Reshaping a nanobody against an enterobacterial lipoprotein

The starting design is a 115-residue nanobody (VHH) directed at a lipoprotein from Enterobacteriaceae, and the modelling cannot place it on that target with confidence. Every structure and binding effect described here is computed, and none has been measured.

The target sequence, which may be one domain of the protein, is: MKKILLALAIPLVLAGCKPGEEKAISLAKSEVAANLKDPASAQFRNVKVAKMMDADEGRVFAIVCGEINGKNGFGAYAGFHPFFVELNMKSKGMFSKGVDYTLGKHFLSSRETPPLPDYTERCQ

The starting nanobody is: QVQLQESGGGLVQAGGSLRLSCAASGSIPSDSFMTWYRQAPGKQREWVATMFFEFFRWYASSVEGRFTLSRDNAKNTVYLQMNSLKPEDTAVYYCNLRPGKGKYWGQGTQVTVSS

In silico complex, binder last:
């Protein structure tokens, strides 16, 4: 009787083990901001998961797209610039909140207009 | 409905090479994932490699450096080049296509690597 309650808990933990869109966006924002002179100043808009694929054993591939605005060398915001980040994420296990990940191709435009075709192929 | 057909499996000695093909019955959308999985008898299915059309390629650590994905758009075919094969690569290899919301599986091709 009491051992059945432990079995019922297992499905809930399994359902929550893989990284989702919120984690993909958080990782992508952190990685893109790290390329700025002042990462803490980063502003984001239109950030989305453009592509996402669940694989076995808590593995998730994602492409995150968006726009970032950071302070230039004069301490002023120069405008929002497009970016994308490719992610290969894997949960550390059902009892861990952490995510192992590696970056694939990633891009931060120096211009407000994204270069084609790399951005178009990933983000549209 | 898309149909997938794997081919190119067989028996090979350790250290040898094989090239697997996954042919689709129609055009593969540019925004679809093509994935190879493998399953040895009595074991769980294992992710091997994933390709997102021309520019996104990921490999399991156990095969990285030995296996290479490629594609031929004119033939609607994705390839898995397997070099430096080991007995632990012995499995049925399946291709999987995810064009958006759908999932399509081939029936698999057997790869056997003898020592």
């Amino acid at each position: 009787m009491k051992k059945i309650l432990l079995a019922l808990a297992i499905p809930l933990v399994l359902a929550g083990c893989k990284p989702g869109e919120e984690k993909a966006i958080s990782l992508a924002k952190s990685e893109v901001a790290a390329n700025l002179k002042d990462p803490a100043s980063a502003q984001f808009r239109n950030v989305k998961v453009a592509k996402m694929m669940d694989a076995d054993e808590g593995r998730v591939f994602a492409i995150v797209c968006g726009e970032i605005n950071g302070k230039n060398g004069f301490g002023a915001y120069a405008g929002f610039h497009p970016f994308f980040v490719e992610l290969n994420m894997k949960s550390k296990g059902m009892f861990s909140k952490g995510v192992d990940y590696t970056l694939g191709k990633h891009f931060l435009s120096s211009r407000e207009t994204p270069p084609l075709p790399d951005y178009t192929e990933r983000c549209q | 409905q898309v149909q997938l057909q794997e081919s190119g499996g067989g028996l090979v000695q350790a250290g040898g090479s094989l090239r697997l093909s996954c042919a689709a019955s129609g055009s593969i959308p540019s925004d679809s994932f093509m994935t190879w999985y493998r399953q040895a008898p009595g074991k769980q299915r294992e992710w091997v490699a994933t390709m997102f059309f021309e520019f996104f390629r990921w490999y399991a650590s156990s095969v990285e450096g030995r296996f290479t994905l490629s594609r031929d758009n004119a033939k609607n075919t994705v390839y898995l080049q397997m070099n430096s094969l080991k007995p632990e690569d012995t499995a049925v290899y399946y291709c999987n296509l995810r064009p958006g919301k759908g999932k399509y599986w081939g029936q698999g091709t057997q790869v056997t690597v003898s020592s």

Residues are numbered sequentially along each chain, without an antibody numbering scheme. Each variant is compared with the parent sequence, meaning the best design up to that point.

Under F56S+R98K, the predicted affinity of the binder moves upward. The nanobody now has a defined pose, in which Ser56 in CDR2 hydrogen bonds to the target's Glu86 and Lys98 in CDR3 to the backbone of the target's Asp54. A small hydroxyl side chain plausibly suits the carboxylate better than phenylalanine does, although the two substitutions cannot be credited separately. This variant becomes the parent sequence.

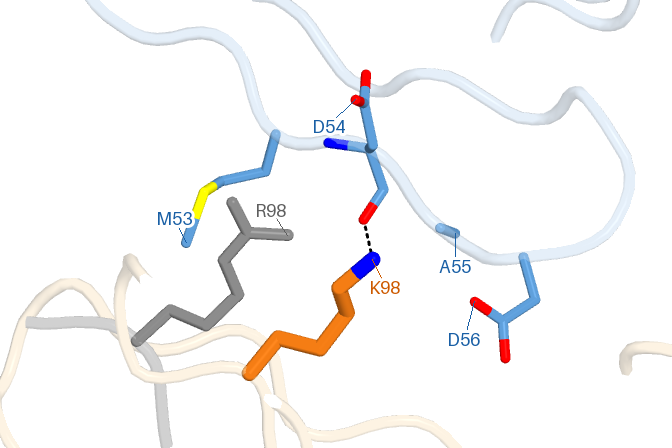
R98K near target Met53, Asp54, Ala55 and Asp56, with the old side chain gray, the new one orange and the target blue. Dashes in these pictures mark polar contacts in a single prediction; the description keeps to bonds found in a majority of the models.

S56I+G100I takes predicted binding down relative to the parent sequence, and the pose becomes uncertain. Isoleucine cannot replace the hydrogen bond from Ser56 to the target's Glu86, which may explain the drop. Gly100 in CDR3 has no steady contact to lose, but a branched residue there could also disturb the loop.

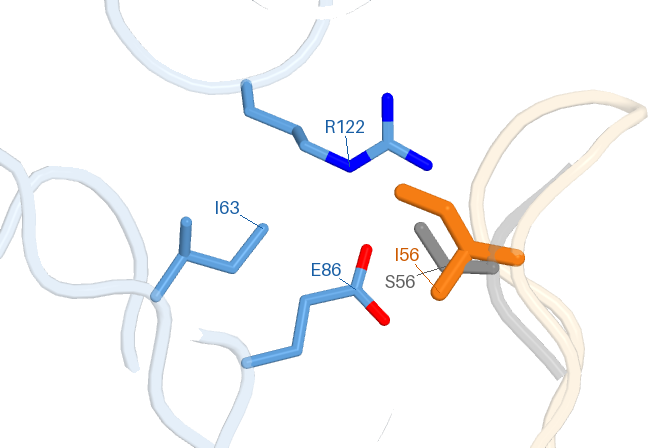
S56I with target Ile63, Glu86 and Arg122.

When S56Y is introduced alone, modelled binding is weakened, and no reliable pose remains. Tyrosine has a hydroxyl, as serine does, but carries it at the end of a large ring. The bond to the target's Glu86 therefore seems to depend on the size of the side chain as well as its polarity.

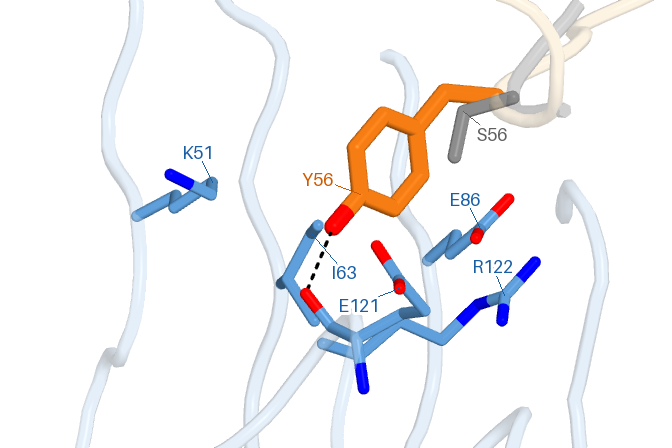
S56Y with target Lys51, Ile63, Glu86 and Glu121.

D31M+S56Y is predicted to be strongly unfavorable for binding, again without a settled pose. Besides replacing the serine, it removes the salt bridge between Asp31 in CDR1 and the target's Lys51. The loss exceeds that of S56Y alone, suggesting that Met31 adds a cost in this setting.

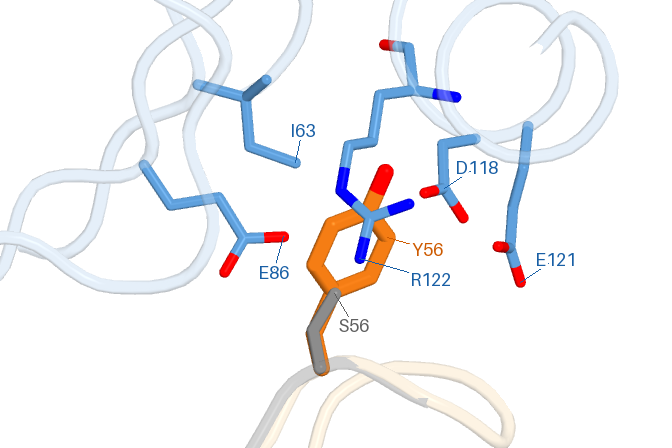
S56Y, with the variant laid onto the earlier design's pose, near target Ile63, Glu86 and Arg122.

As far as computed binding goes, G100P is neutral. Neither glycine nor proline makes a lasting contact with the target, and CDR3 apparently tolerates the stiffer backbone. The parent sequence keeps its glycine.

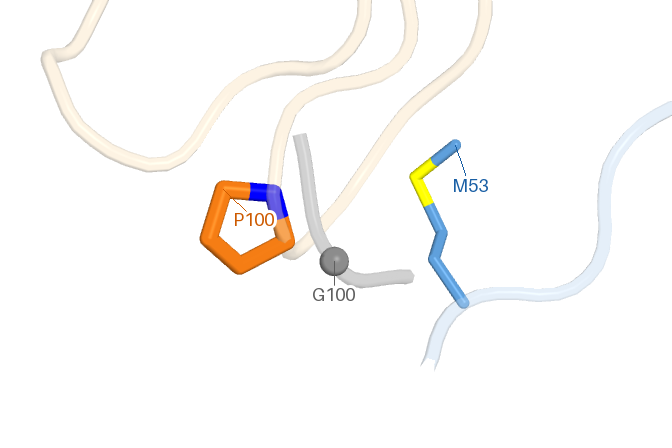
G100P near target Met53.

The predicted outcome for D31T+F55M is a wash. Thr31 rests against the target's Lys51 in place of the salt bridge. In CDR2, Phe55 only grazes Glu121 and Arg122 on a target helix, whereas Met55 packs against Arg122. The effects may cancel or may both be small, but the salt bridge does not look essential. Neither substitution is kept.

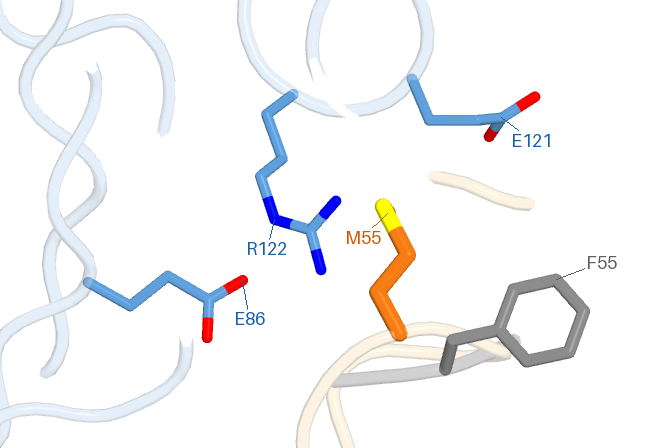
F55M with target Glu86, Glu121 and Arg122.

Under F52Y+K98P, expected affinity falls, and the binder can no longer be placed reliably. In the parent sequence, Phe52 in CDR2 lies against the target's Lys51 and Ile63, a largely nonpolar contact that may have little room for a hydroxyl. Proline cannot reproduce the hydrogen bond from Lys98 to the target's Asp54 backbone, so either change could be responsible.

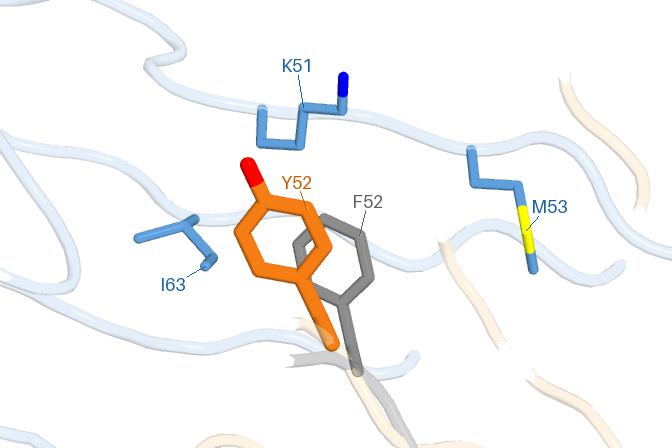
F52Y with target Lys51, Met53 and Ile63.

F55Y+W58F brings predicted binding up. Where Phe55 makes only glancing contact, Tyr55 packs against the target's Lys51, Glu121 and Arg122. It hydrogen bonds to Lys51 and the Glu121 backbone, and its own backbone bonds to Arg122. Phe58, also in CDR2, keeps the tryptophan's contacts with target Phe61, Glu86, Asn88 and Gly104 and adds Leu87.

Elsewhere, the binder's Phe33 reaches target Ala55 and its Phe52 reaches target Phe61. The added hydroxyl and the smaller ring may together let the nanobody sit more snugly, and both pass into the parent sequence.

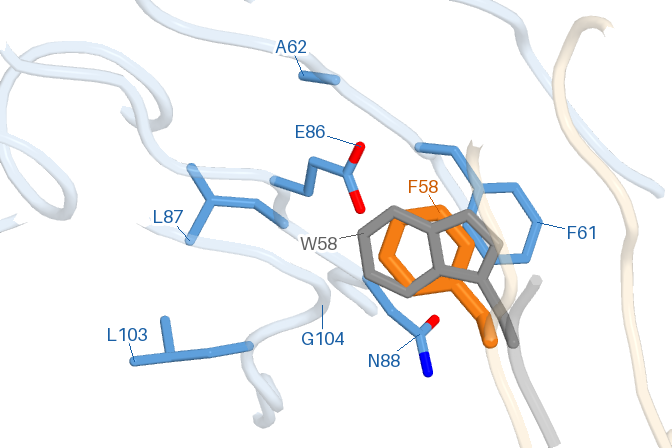
W58F with target Phe61, Glu86, Leu87, Asn88 and Gly104.

When F52D+R57T is introduced, modelled binding is greatly weakened and the pose is no longer dependable. Phe52 by now covers the target's Lys51, Met52, Met53, Phe61 and Ile63, while Arg57 in CDR2 only brushes target Glu86 and Gly104. The likelier cause is the small, charged aspartate on a mostly hydrophobic patch, though the lost arginine may contribute.

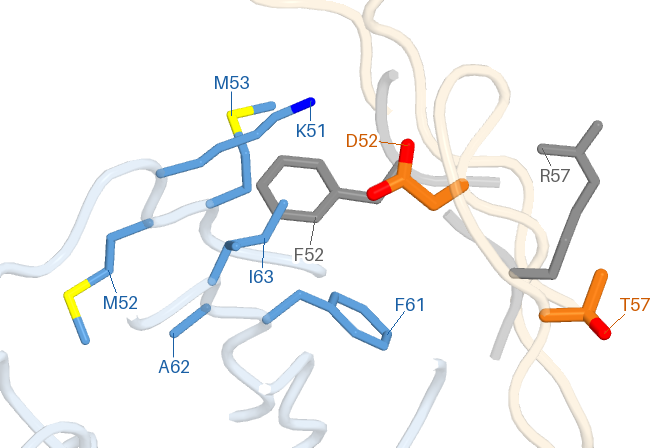
F52D+R57T with target Lys51, Met53, Phe61 and Ile63.

F33L is predicted to be strongly favorable for binding. In CDR1, Leu33 packs against the same target residues as Phe33, namely Met53, Ala55 and Phe61, so the contacts alone do not explain the gain. Leucine may simply fit this nonpolar surface with less strain than a rigid ring. It joins the parent sequence.

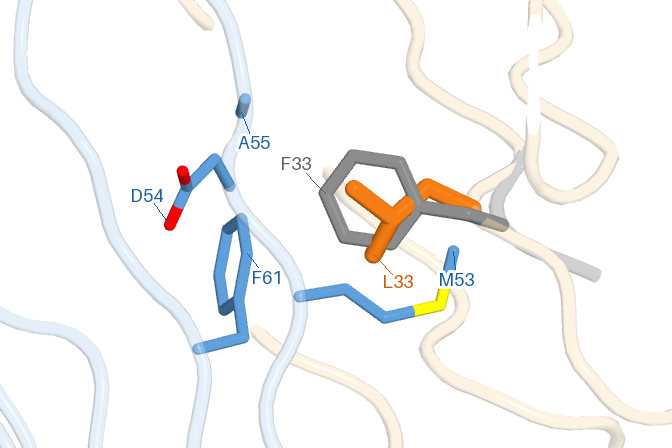
F33L with target Met53, Ala55 and Phe61.

For computed binding, F52Y+G100Y is highly detrimental. Tyr52 retains target Lys51, Met53 and Phe61 but loses Met52, Ala62 and Ile63, and Tyr100 lacks even the glycine's faint touch on target Met53. The binder's Phe53 leaves target Lys51, and Lys98 loses its backbone bond. New hydrogen bonds from binder Tyr37 and Asn96 to target Asp56 suggest a shifted pose, but they do not compensate.

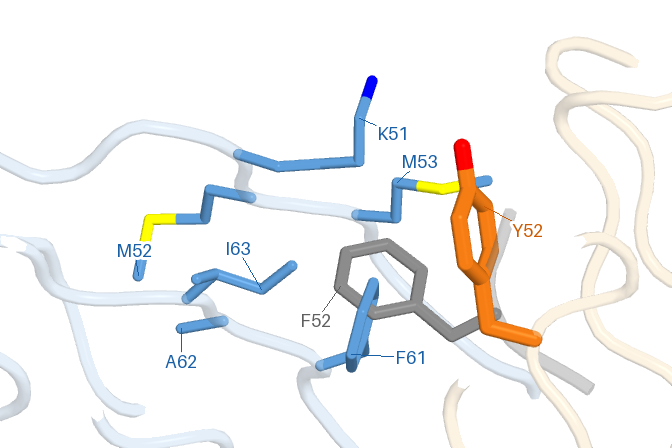
F52Y with target Met52, Met53, Phe61, Ala62 and Ile63.

The expected result of L33I+Y55F is a loss. Ile33 keeps the target's Met53 and Ala55 but misses Phe61, perhaps because it branches closer to the backbone than leucine. Phe55 still packs against target Lys51, Glu121 and Arg122 and adds Ile63, but the hydrogen bond to the Glu121 backbone disappears along with the hydroxyl. Both changes are plausible costs.

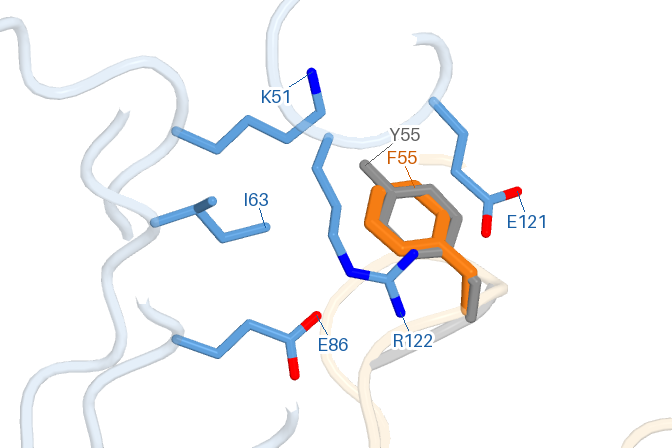
Y55F with target Lys51, Ile63, Glu121 and Arg122.

Under L33M+S56R, predicted affinity drops sharply, leaving no trustworthy pose. Arginine might seem a natural partner for the target's Glu86, but it is much longer than serine and could be repelled by target Lys51 and Arg122. Flexible methionine may also fit the surface under Leu33 less well. Without a pose, these remain conjectures.

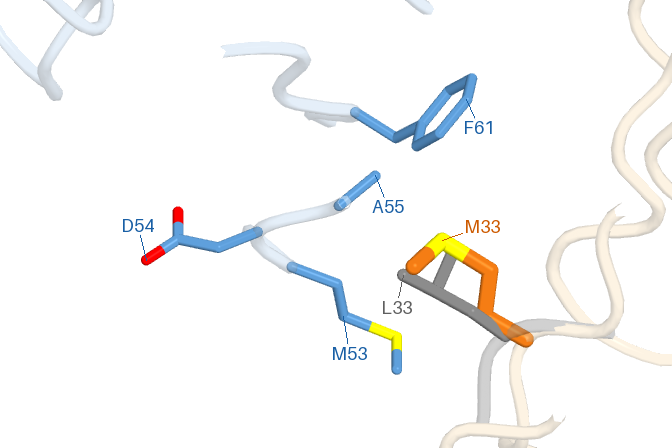
L33M with target Met53, Ala55 and Phe61.

L33V+K98L sends modelled binding far below that of the parent sequence. The shorter Val33 reaches only the target's Met53, giving up Ala55 and Phe61. Leu98 packs against Ala55 but loses the hydrogen bond to the target's Asp54 backbone, and the binder's Phe52 slips off target Ala62. A backbone bond from Tyr55 to target Arg122 appears, apparently too little to make up for these losses.

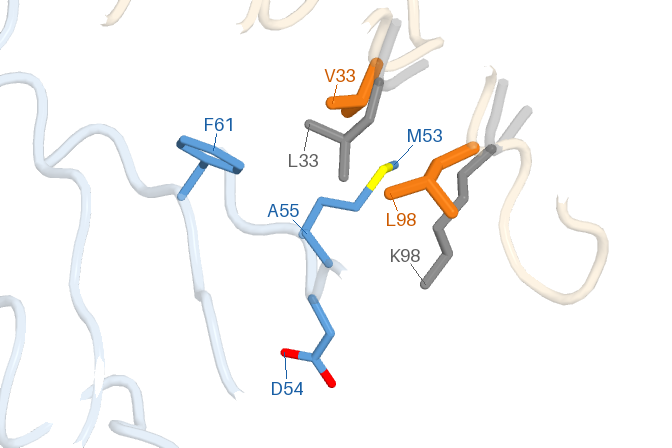
L33V+K98L with target Met53, Asp54, Ala55 and Phe61.

With T50I+G100W, binding is predicted to be much weaker. Ile50 in CDR2 packs against the target's Phe61, as threonine does, and Trp100 gains a firmer contact with target Met53. Tyr55 again makes the backbone bond to target Arg122. However, the binder's Leu33, Trp47 and Phe52 lose target Ala55, Phe61 and Ala62, respectively, which suggests that the added bulk pries neighboring contacts apart.

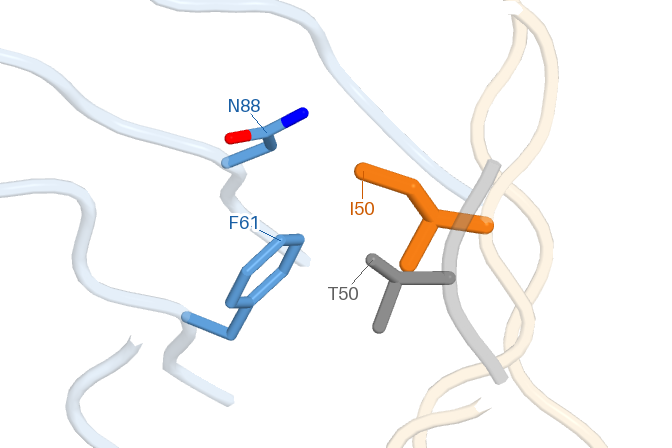
T50I with target Phe61 and Asn88.

F52I+K98Y is markedly unfavorable for computed binding. Of the broad target patch under Phe52, isoleucine keeps only Phe61, so hydrophobicity alone seems unable to stand in for the flat ring. Tyr98 skims target Asp54 and Ala55 without the lysine's hydrogen bond. The binder's Trp47 also parts from target Phe61, and its Tyr55 from target Lys51.

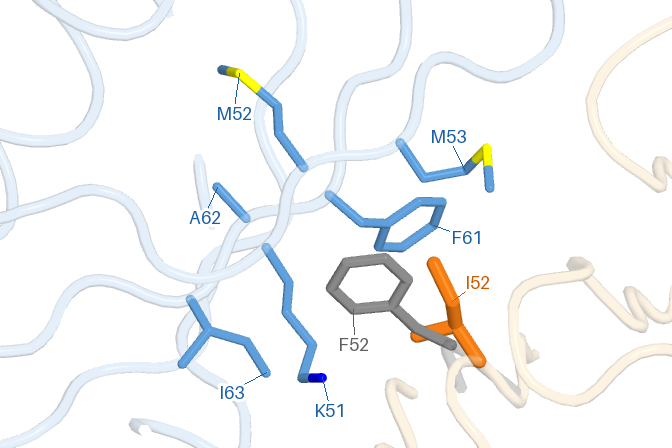
F52I with target Lys51, Met52, Met53, Phe61 and Ile63.

As far as predicted binding goes, S56Y+G100Q is very detrimental. Gln100 packs against the target's Met53, and Tyr56 contacts target Lys51, Ile63, Glu86, Glu121 and Arg122, with a hydrogen bond to the Glu121 backbone. Yet the serine's bond to Glu86 is gone, and the binder's Tyr55 loses Lys51, Arg122 and its own bond to Glu121. The new tyrosine seems mainly to displace its neighbor, taking over contacts the binder already has.

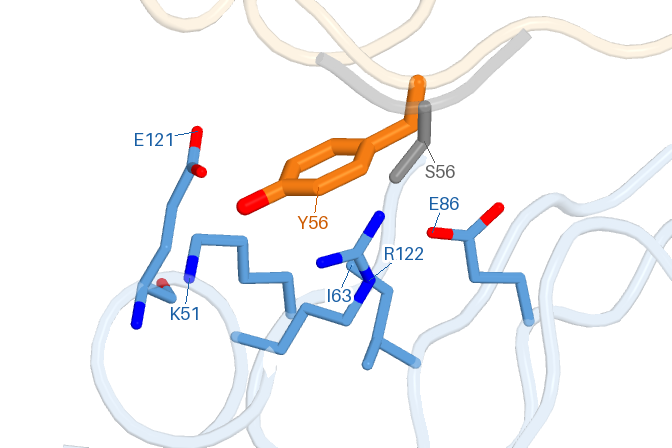
S56Y with target Lys51, Ile63, Glu86, Glu121 and Arg122.

The best design overall carries F33L+F55Y+F56S+W58F+R98K. It is predicted to bind far better than the starting nanobody, and its interface is modelled with confidence.

Its sequence is: QVQLQESGGGLVQAGGSLRLSCAASGSIPSDSLMTWYRQAPGKQREWVATMFFEYSRFYASSVEGRFTLSRDNAKNTVYLQMNSLKPEDTAVYYCNLKPGKGKYWGQGTQVTVSS

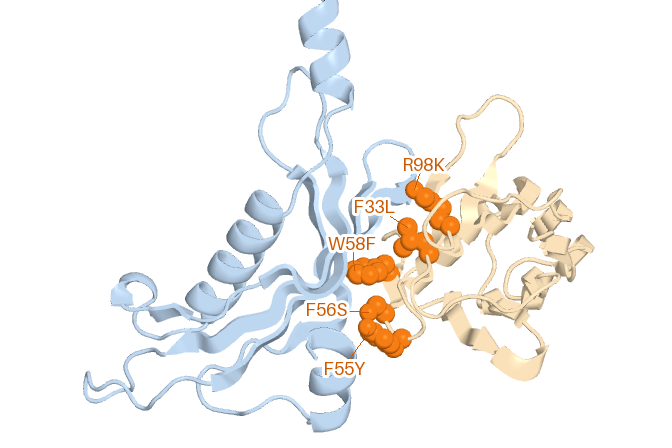
The whole final complex, with the target pale blue, the binder pale orange and the side chains that differ from the start as orange spheres.

The predictions favor a binder that closely covers the target's strands around Met53, Phe61 and Ile63. On the nanobody, that means leucine at position 33, the clearest gain from a single substitution, and phenylalanine at 52 to span the hydrophobic patch. Phe58 extends the packing to the target strands bearing Glu86 and Leu103. The binder's Thr50 and framework Trp47 also lean on target Phe61, and its Phe53 on target Lys51.

Around this core, the models prefer polar side chains of the right reach: tyrosine at 55 for the Glu121 backbone, a small serine at 56 for Glu86, and lysine at 98 for the Asp54 backbone. Salt bridges from the binder's framework Arg45 to target Glu57 and from its CDR3 Lys103 to target Asp56 complete the interface, although no variant tests them.

The predictions argue against larger residues at binder position 56, against replacing Leu33, Phe52 or Lys98, and against bulk at 100, where proline is tolerated. Most of that evidence comes from paired substitutions, so the share of each is uncertain. On this target, a new contact appears to be worth little if it unseats the residues beside it.